User: The surface this binder covers is the open face of a small beta sheet, together with the loops beside it. The target is a cyclin-dependent kinases regulatory subunit from a fungus, one of a family of small proteins that bind cyclin-dependent kinases. The binder is a 64-residue minibinder. Here are the starting sequences.

Target: MSDYYEDYDPSNAQQRAAHEASKRRDAEIHRDKIVYSARYNDDTWEYRHVTIPRELVRYVPRDRLMTEMEWRDLGVQQSLGWEHYLVHKPEPHVLLFRREKDYQIKYPNGKPEDNERYNEATRQYR

Starting binder: DDEDDEDEREVAKAAAKAFEKVVEQAEELLKKSGSASSSSRLVALLHRAYFKILEEARREARAR

Predicted complex (target, then binder):
Amino acid sequence: MSDYYEDYDPSNAQQRAAHEASKRRDAEIHRDKIVYSARYNDDTWEYRHVTIPRELVRYVPRDRLMTEMEWRDLGVQQSLGWEHYLVHKPEPHVLLFRREKDYQIKYPNGKPEDNERYNEATRQYR
Amino acid sequence: DDEDDEDEREVAKAAAKAFEKVVEQAEELLKKSGSASSSSRLVALLHRAYFKILEEARREARAR
Repeated sequence: MSDYYEDYDPSNAQQRAAHEASKRRDAEIHRDKIVYSARYNDDTWEYRHVTIPRELVRYVPRDRLMTEMEWRDLGVQQSLGWEHYLVHKPEPHVLLFRREKDYQIKYPNGKPEDNERYNEATRQYR
Repeated sequence: DDEDDEDEREVAKAAAKAFEKVVEQAEELLKKSGSASSSSRLVALLHRAYFKILEEARREARAR
């Protein structure tokens, strides 16, 4: 079963490199089309929905959650602490994010581990 | 420029804007209730409401 909406083999280094290059190009072209919803909360979590344009859907894994590097490489621009936490398969272009409630109040400079993950995810753009 | 791509972006923007209003209303209801149990139920409804709003906006765009 393919891990993505297009057939490609991520264990094949040449196909993986081509996929990543195409993803970066398409993200740069289309990231201004990404739409971010209002945030909402329960007692534990803050939530947000991020809708990506059709041109980027091919880069979303079908049946697994994305790492921070992966969704930042799609062009999603949001602050520290967010995680892709749920796949809604009928609407794969709607990405579901959550973060610890009151994160920015509790951690005005971000948690150390979140900063490390952000730095790793953005290293190639610096 | 692909007109279908612009329609999809406008659908997503309309859904996000409508959802913002729904979140504001939900936050007012939570402030009045003060119940943690109400908070959890309302979040579940908000999660579903976003997809309902998006689907309705998509249907309206396709009817053109």

How does the binder sit on that face?

Model: With two helices joined by a short loop. On the target, the middle of the site is greasy and aromatic: Val35 and Tyr40 from a loop, then Tyr47, Val94 and Leu96 from the strands. Charged residues ring it, with Lys33, Arg54 and Glu55 on one side and Glu91 in a loop. The binder's helix 1 lays Ala12 on Val35 and Thr51, and Phe19 on Ser37 and Tyr40, while its acids Asp5 and Glu8 pair with Arg54. Helix 2 brings Val43 to Tyr40 and Tyr47, and Phe51 to Val94 and Leu96. Everything said here about structure or binding comes out of a prediction model; none of it has been measured at the bench.

User: Take the first candidate, E27Y, near the far end of helix 1. What does that replacement do?

Model: Glu27 sits at the rim of the interface, only marginally near the target's Arg39. With tyrosine there, predicted binding is stronger, and E27Y joins the working design. Tyr27 lies against the target's Tyr40, and its side chain hydrogen-bonds to both the backbone and the side chain of Asn41. The likely reason is that an aromatic ring with a polar tip can use a neighbor like Tyr40 and a partner like Asn41 at once.

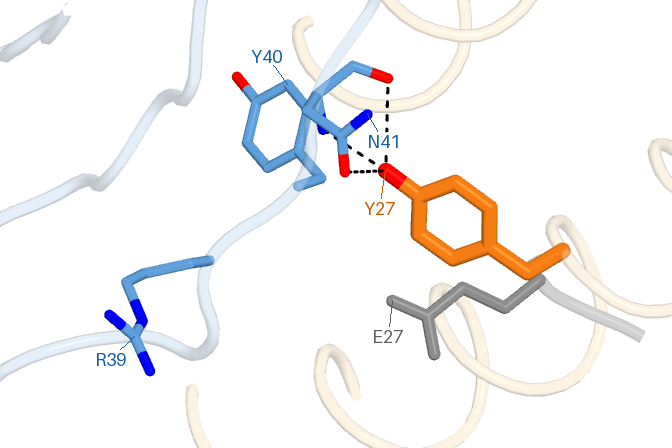
Close-up of E27Y, with the old side chain in gray, the new one in orange and the target's Arg39, Tyr40 and Asn41 in blue. Here and below, any dashes link polar atoms that lie close in one sampled model; the description keeps to bonds found in a majority of the models.

User: Next is A16I, in the middle of helix 1. What is Ala16 doing beforehand?

Model: Very little: it grazes the target's Val35, Tyr36 and Ser37. The replacement is predicted to weaken binding severely, so alanine stays. The model settles on no reliable placement for the variant, so there are no new contacts to read. One inference is size: the helix may run too close to that loop to leave room for a branched side chain.

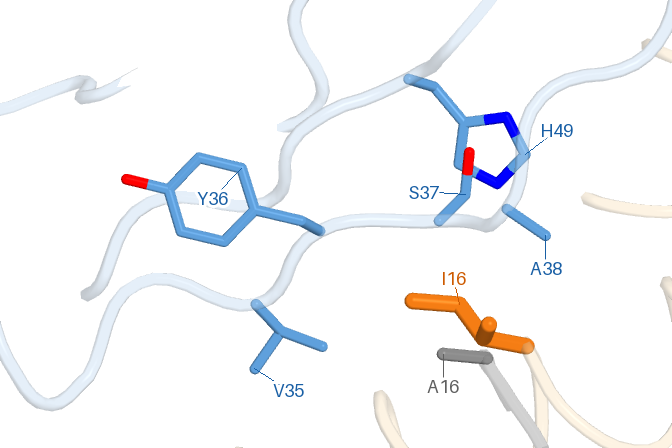
Close-up of A16I beside the target's Val35, Tyr36, Ser37, Ala38 and His49.

User: On helix 2, the candidate is V43I. That adds a single carbon. Does it matter?

Model: Val43 touches four target residues: Tyr40, Asn41, Asp42 and Tyr47. With isoleucine, the candidate comes out behind in the prediction, and the working design keeps valine. Ile43 still meets Tyr40, Asp42 and Tyr47 but not Asn41. Elsewhere, the binder's Phe19 loses its contact with Ser37, while Asp5 gains a salt bridge with Lys33. The extra bulk may fit this spot slightly less well.

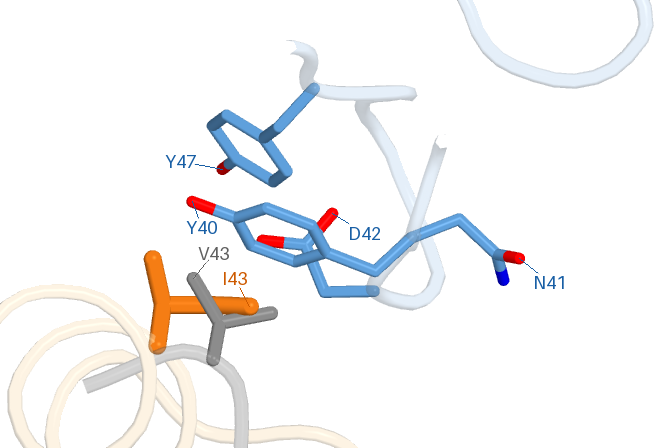
Close-up of V43I beside the target's Tyr40, Asn41, Asp42 and Tyr47.

User: What about F19G, back on helix 1?

Model: Phe19 rests on the target's Ser37 and Tyr40, near the center of the site. Removing its side chain is predicted to diminish binding by a wide margin, and the replacement is not kept. The modelled complex has no dependable arrangement to describe. Glycine has no side chain to cover Tyr40, and it also loosens helices, so either effect could contribute.

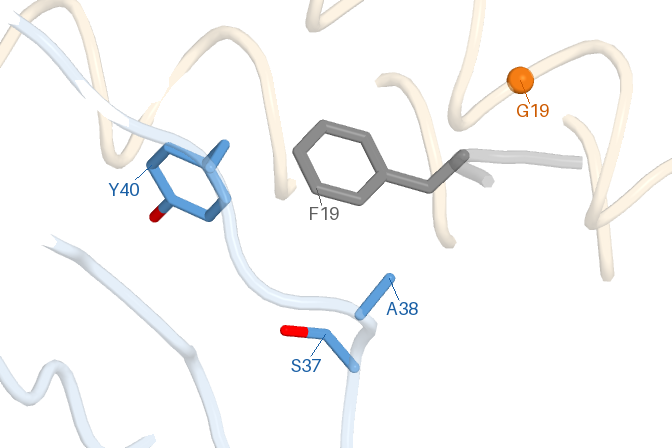
Close-up of F19G beside the target's Ser37, Ala38 and Tyr40.

User: And K13H, on the same helix?

Model: Lys13 only brushes the target's Val35. Predicted affinity is essentially unchanged, and the working design stays as it is. His13 makes the same marginal contact with Val35, which fits a side chain that contributes little to the interface either way.

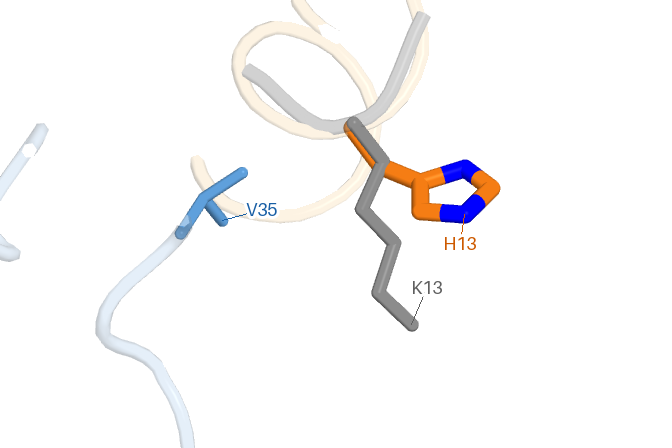
Close-up of K13H beside the target's Val35.

User: One residue earlier is A12Q. What does Ala12 touch?

Model: It nestles against the target's Val35 and Thr51. With glutamine, predicted binding is weaker, and alanine remains. The variant's pose is too uncertain to show what Gln12 would meet. A longer, polar side chain is probably a poor match for a close contact with Val35.

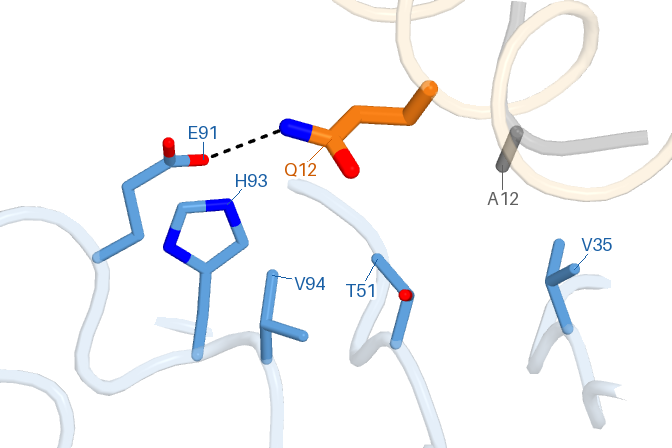
Close-up of A12Q beside the target's Val35, Thr51, Glu91, His93 and Val94.

User: Position 43 comes up again with V43M. Is a longer, flexible side chain any different there?

Model: The valine being replaced still contacts Tyr40, Asn41, Asp42 and Tyr47. Methionine is predicted to weaken binding greatly, a bigger drop than isoleucine's, and valine stays. No trustworthy set of contacts emerges for Met43. Together with V43I, this suggests that added length is unwelcome at this position.

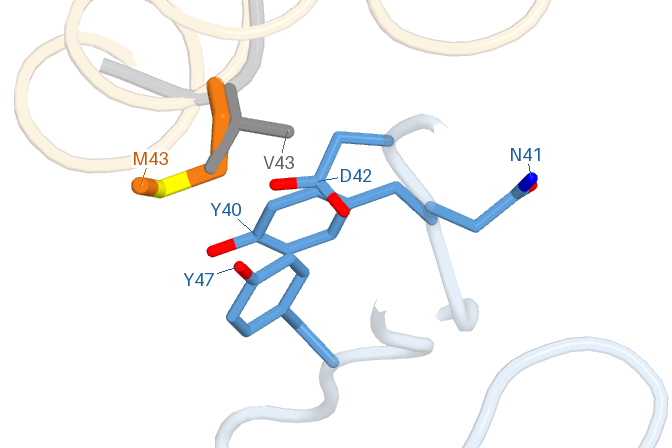
Close-up of V43M beside the target's Tyr40, Asn41, Asp42 and Tyr47.

User: The next candidate makes three replacements together: A12L, V43G and F51E. What is at stake?

Model: Three contact points at once. Ala12 meets Val35 and Thr51, Val43 meets its four neighbors around Tyr40, and Phe51 covers His88, Glu91, Val94 and Leu96. The set falls far behind in the prediction, and none of it is carried forward. The model finds no firm position for any of the three new side chains. The blame cannot be divided among them, though placing a negative charge near Glu91 and two greasy residues is an obvious suspect.

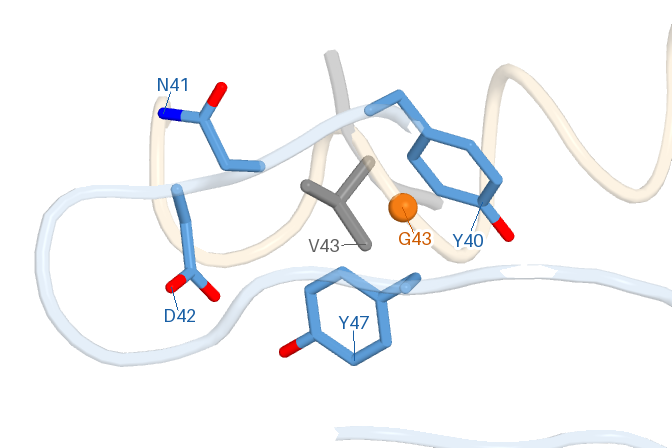
Close-up of V43G, with the variant laid onto the earlier design's pose, beside the target's Tyr40, Asn41, Asp42 and Tyr47.

User: F51I touches position 51 alone. Can a greasy but non-aromatic residue stand in for Phe51?

Model: Phe51 spreads over the target's His88, Glu91, Val94 and Leu96. With isoleucine, the design is predicted to bind less well, and phenylalanine is retained. The new contacts cannot be read with confidence. Since isoleucine is also hydrophobic, the smaller, non-aromatic shape is the likelier problem.

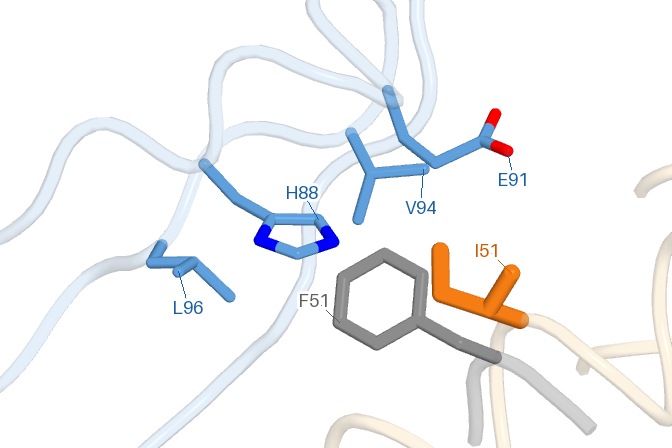
Close-up of F51I beside the target's His88, Glu91, Val94 and Leu96.

User: Now D5A, near the start of helix 1. Asp5 pairs with Arg54 in the starting design, so what does it do now?

Model: In the working design with Tyr27, that salt bridge no longer appears, and Asp5 sits near the target's Glu55, a like charge. Replacing it is predicted to strengthen binding, and D5A is carried forward. Ala5 makes only slight contact with Arg54 and Glu55. Relief from the repulsion is a plausible reason. There are costs elsewhere: the binder's Arg9 loses a hydrogen bond to the backbone of Asp32 and now sits near Lys33, another like charge, and Arg58 loses its hydrogen bond to His93. Tyr50 gains contact with Ser37.

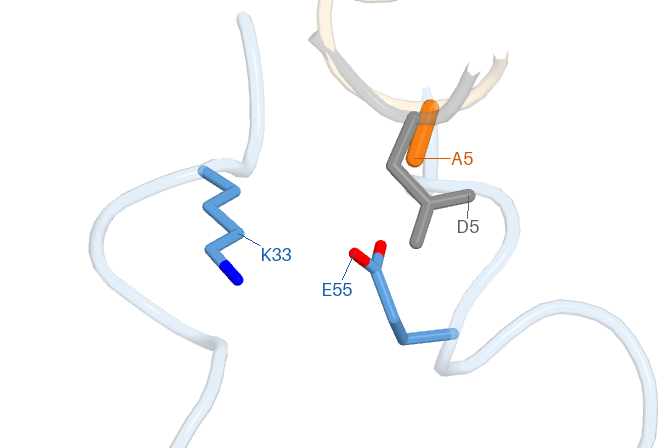
Close-up of D5A beside the target's Lys33 and Glu55.

User: E8Y is one helical turn along. Might an aromatic residue help here, too?

Model: Glu8 lies against the target's Arg54 and forms a salt bridge with it. The tyrosine candidate comes out far behind in the prediction, so glutamate stays. This time the contacts are clear: Tyr8 meets Pro53, Arg54 and His93 and hydrogen-bonds to His93, while the binder's Tyr50 loses Ser37. More contacts do not bring a better prediction here, perhaps because the charge pairing with Arg54 is gone.

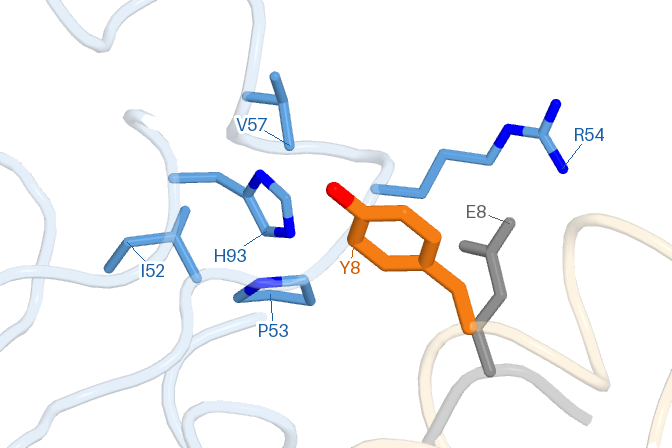
Close-up of E8Y beside the target's Ile52, Pro53, Arg54, Val57 and His93.

User: F19Q returns to position 19, this time with a side chain of some length. Does that rescue anything?

Model: Phe19 still covers Ser37 and Tyr40 in the working design. Glutamine is predicted to diminish binding heavily, much as glycine does, and phenylalanine stays. Again, no settled pose shows where the new side chain goes. Length alone does not seem to replace a greasy aromatic ring beside Tyr40.

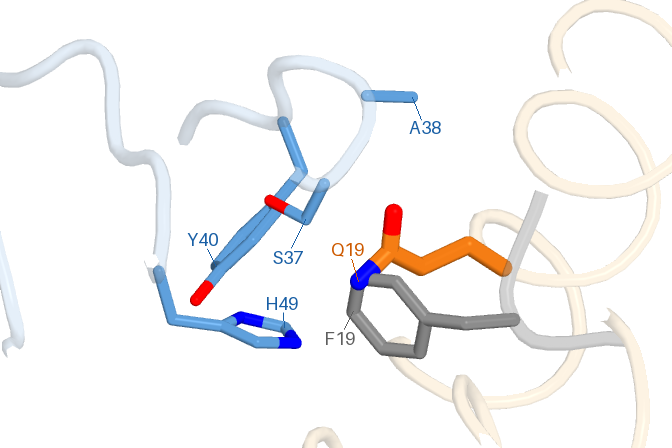
Close-up of F19Q beside the target's Ser37, Ala38, Tyr40 and His49.

User: Then there is another triple: D4E, Y50F and I53L. What do the old residues do?

Model: Asp4 forms a salt bridge with the target's Arg54. Tyr50 touches Ser37, His49 and Val94 and hydrogen-bonds to Thr51. Ile53 has no lasting contact with the target. Predicted binding is much weaker for the set, and all three replacements are dropped. The new side chains have no clear placement. These are mild swaps, the contacts do not explain so large a loss, and no single one can be blamed.

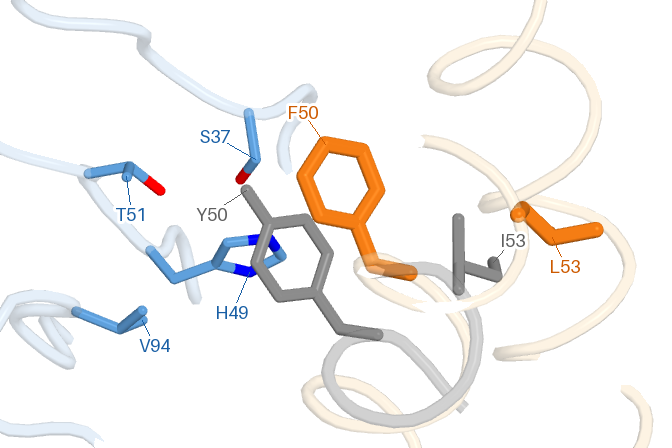
Close-up of Y50F and I53L beside the target's Ser37, His49, Thr51 and Val94.

User: S35G lies in the loop between the helices. Does the target notice it?

Model: Ser35 has no lasting contact with the target. Predicted affinity hardly moves, and serine is kept. Gly35 does not reach the target either, so the interface has little reason to change.

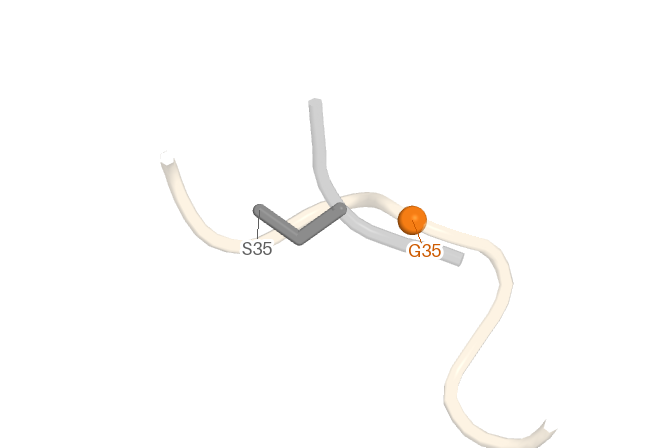
Close-up of S35G, with the old binder laid onto the new pose and no target residue near enough to be drawn.

User: Y50F now comes by itself. It removes just one hydroxyl group, so what is there to lose?

Model: A hydrogen bond to the target's Thr51, for one, alongside contacts with Ser37, His49 and Val94. Even so, the candidate comes out ahead in the prediction, and Phe50 enters the working design. It keeps His49 and Val94 but gives up Ser37 and the hydrogen bond, and the binder's Ser39 loses its contact with Asp42. Perhaps a purely greasy ring suits the ground beside Val94 better than one that must also satisfy a hydroxyl.

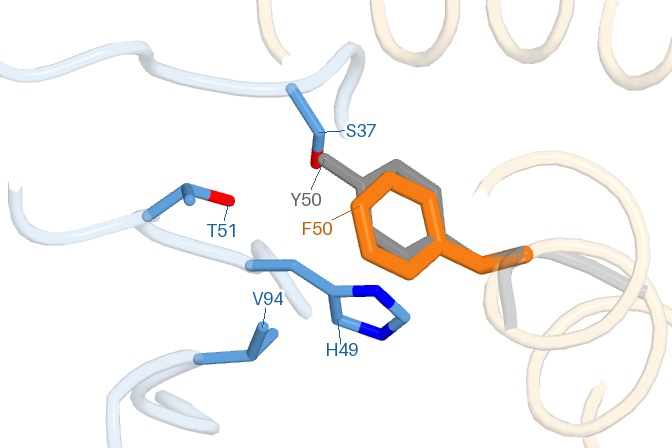
Close-up of Y50F beside the target's Ser37, His49, Thr51 and Val94.

User: The next candidate combines D4E, R9L and V43P. Where do those three stand?

Model: Asp4 has its salt bridge with Arg54, Arg9 lies along Lys33 despite the like charge, and Val43 touches Tyr40, Asn41, Asp42 and Tyr47. Together, the replacements are predicted to boost binding, and all three are carried forward. Glu4 keeps the salt bridge and also rests on Arg54. Leu9 still covers Lys33, and Pro43 keeps all of valine's neighbors except Asn41. Tyr27 gains a hydrogen bond to Asn41, while Ser39 loses one to the target's Asp43. Taking a positive charge away from Lys33 may help, but the credit cannot be split.

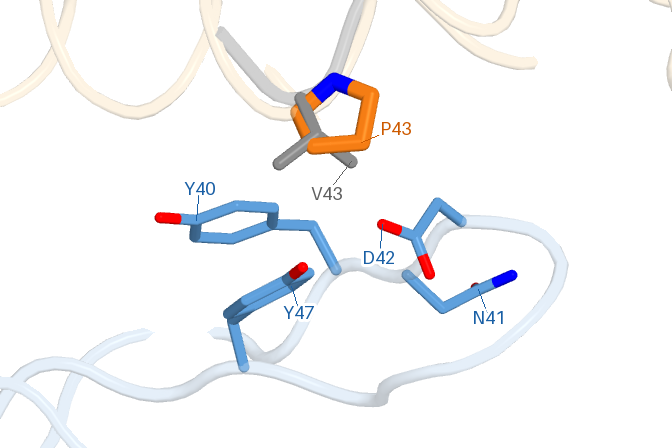
Close-up of V43P beside the target's Tyr40, Asn41, Asp42 and Tyr47.

User: What about E24A on helix 1?

Model: Glu24 makes no lasting contact with the target. Predicted binding stays level, and glutamate is kept. Ala24 makes no contact either, so losing the charge costs nothing visible at the interface.

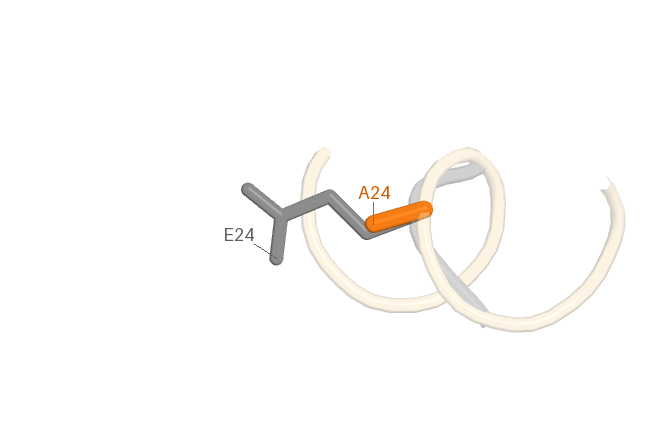
Close-up of E24A, with no target residue near enough to be drawn.

User: And I53L, now tried alone on helix 2?

Model: Ile53 has no lasting contact with the target. The prediction shows practically no difference, so isoleucine stays. Leu53 does not touch the target either. This variant also carries Glu4 and Phe50, so it holds all three replacements from the failed D4E, Y50F and I53L set without a similar drop. That earlier loss remains unexplained.

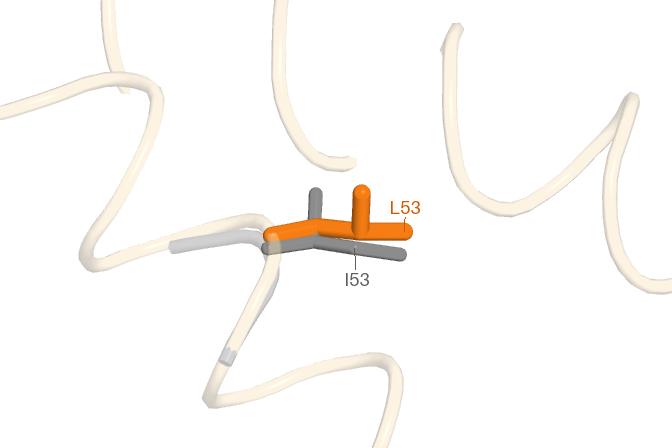
Close-up of I53L, with no target residue near enough to be drawn.

User: So which design is the overall best?

Model: The working design with E27Y, D5A, Y50F, D4E, R9L and V43P. Its predicted binding is far stronger than the starting design's, and its modelled interface is confident.

Final binder: DDEEAEDELEVAKAAAKAFEKVVEQAYELLKKSGSASSSSRLPALLHRAFFKILEEARREARAR

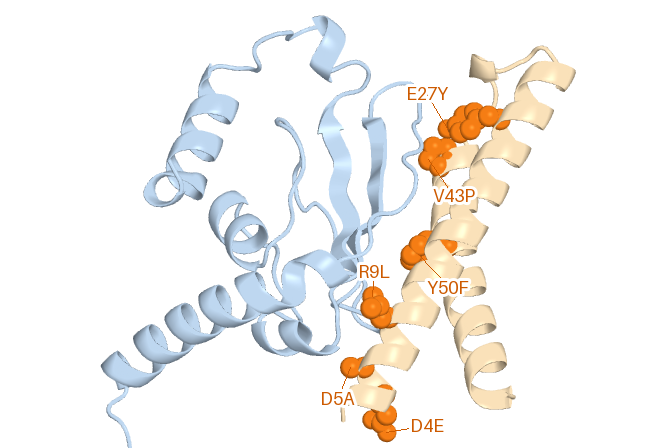
The whole final complex, with the target in pale blue, the binder in pale orange and the side chains that differ from the start shown as orange spheres.

User: What does this target want from a binder, then?

Model: The predictions favor a greasy, partly aromatic center with matched charges at its edge. Phenylalanine at 19 covers Ser37 and Tyr40, and both glycine and glutamine there are costly. Phenylalanine at 51 covers Val94 and Leu96 better than isoleucine does. At 50, phenylalanine is favored over tyrosine, even without the hydrogen bond to Thr51. Tyrosine at 27 suits Tyr40 and Asn41.

Where helix 1 runs close to the target, small is favored: alanine at 16 over isoleucine, and alanine at 12 over glutamine. Position 43 favors a compact side chain over isoleucine or methionine. Proline sits there in the best design, but it arrived with two other replacements, so its own share is unknown.

At the charged edge, an acid at 8 suits Arg54, and tyrosine is a poor substitute. An acid at 4 also pairs with Arg54, though aspartate and glutamate are never compared there alone. Near Glu55, neutral alanine at 5 is favored over aspartate. Leucine at 9 avoids a like charge beside Lys33, but its benefit is not isolated either.

Positions 13, 24, 35 and 53 tolerate the single replacements tried, in keeping with their slight or absent contact. What the predictions advise against is extra bulk in the close spots, polar groups in place of the central rings, and charges set beside their own kind. A new contact is no guarantee, as E8Y shows.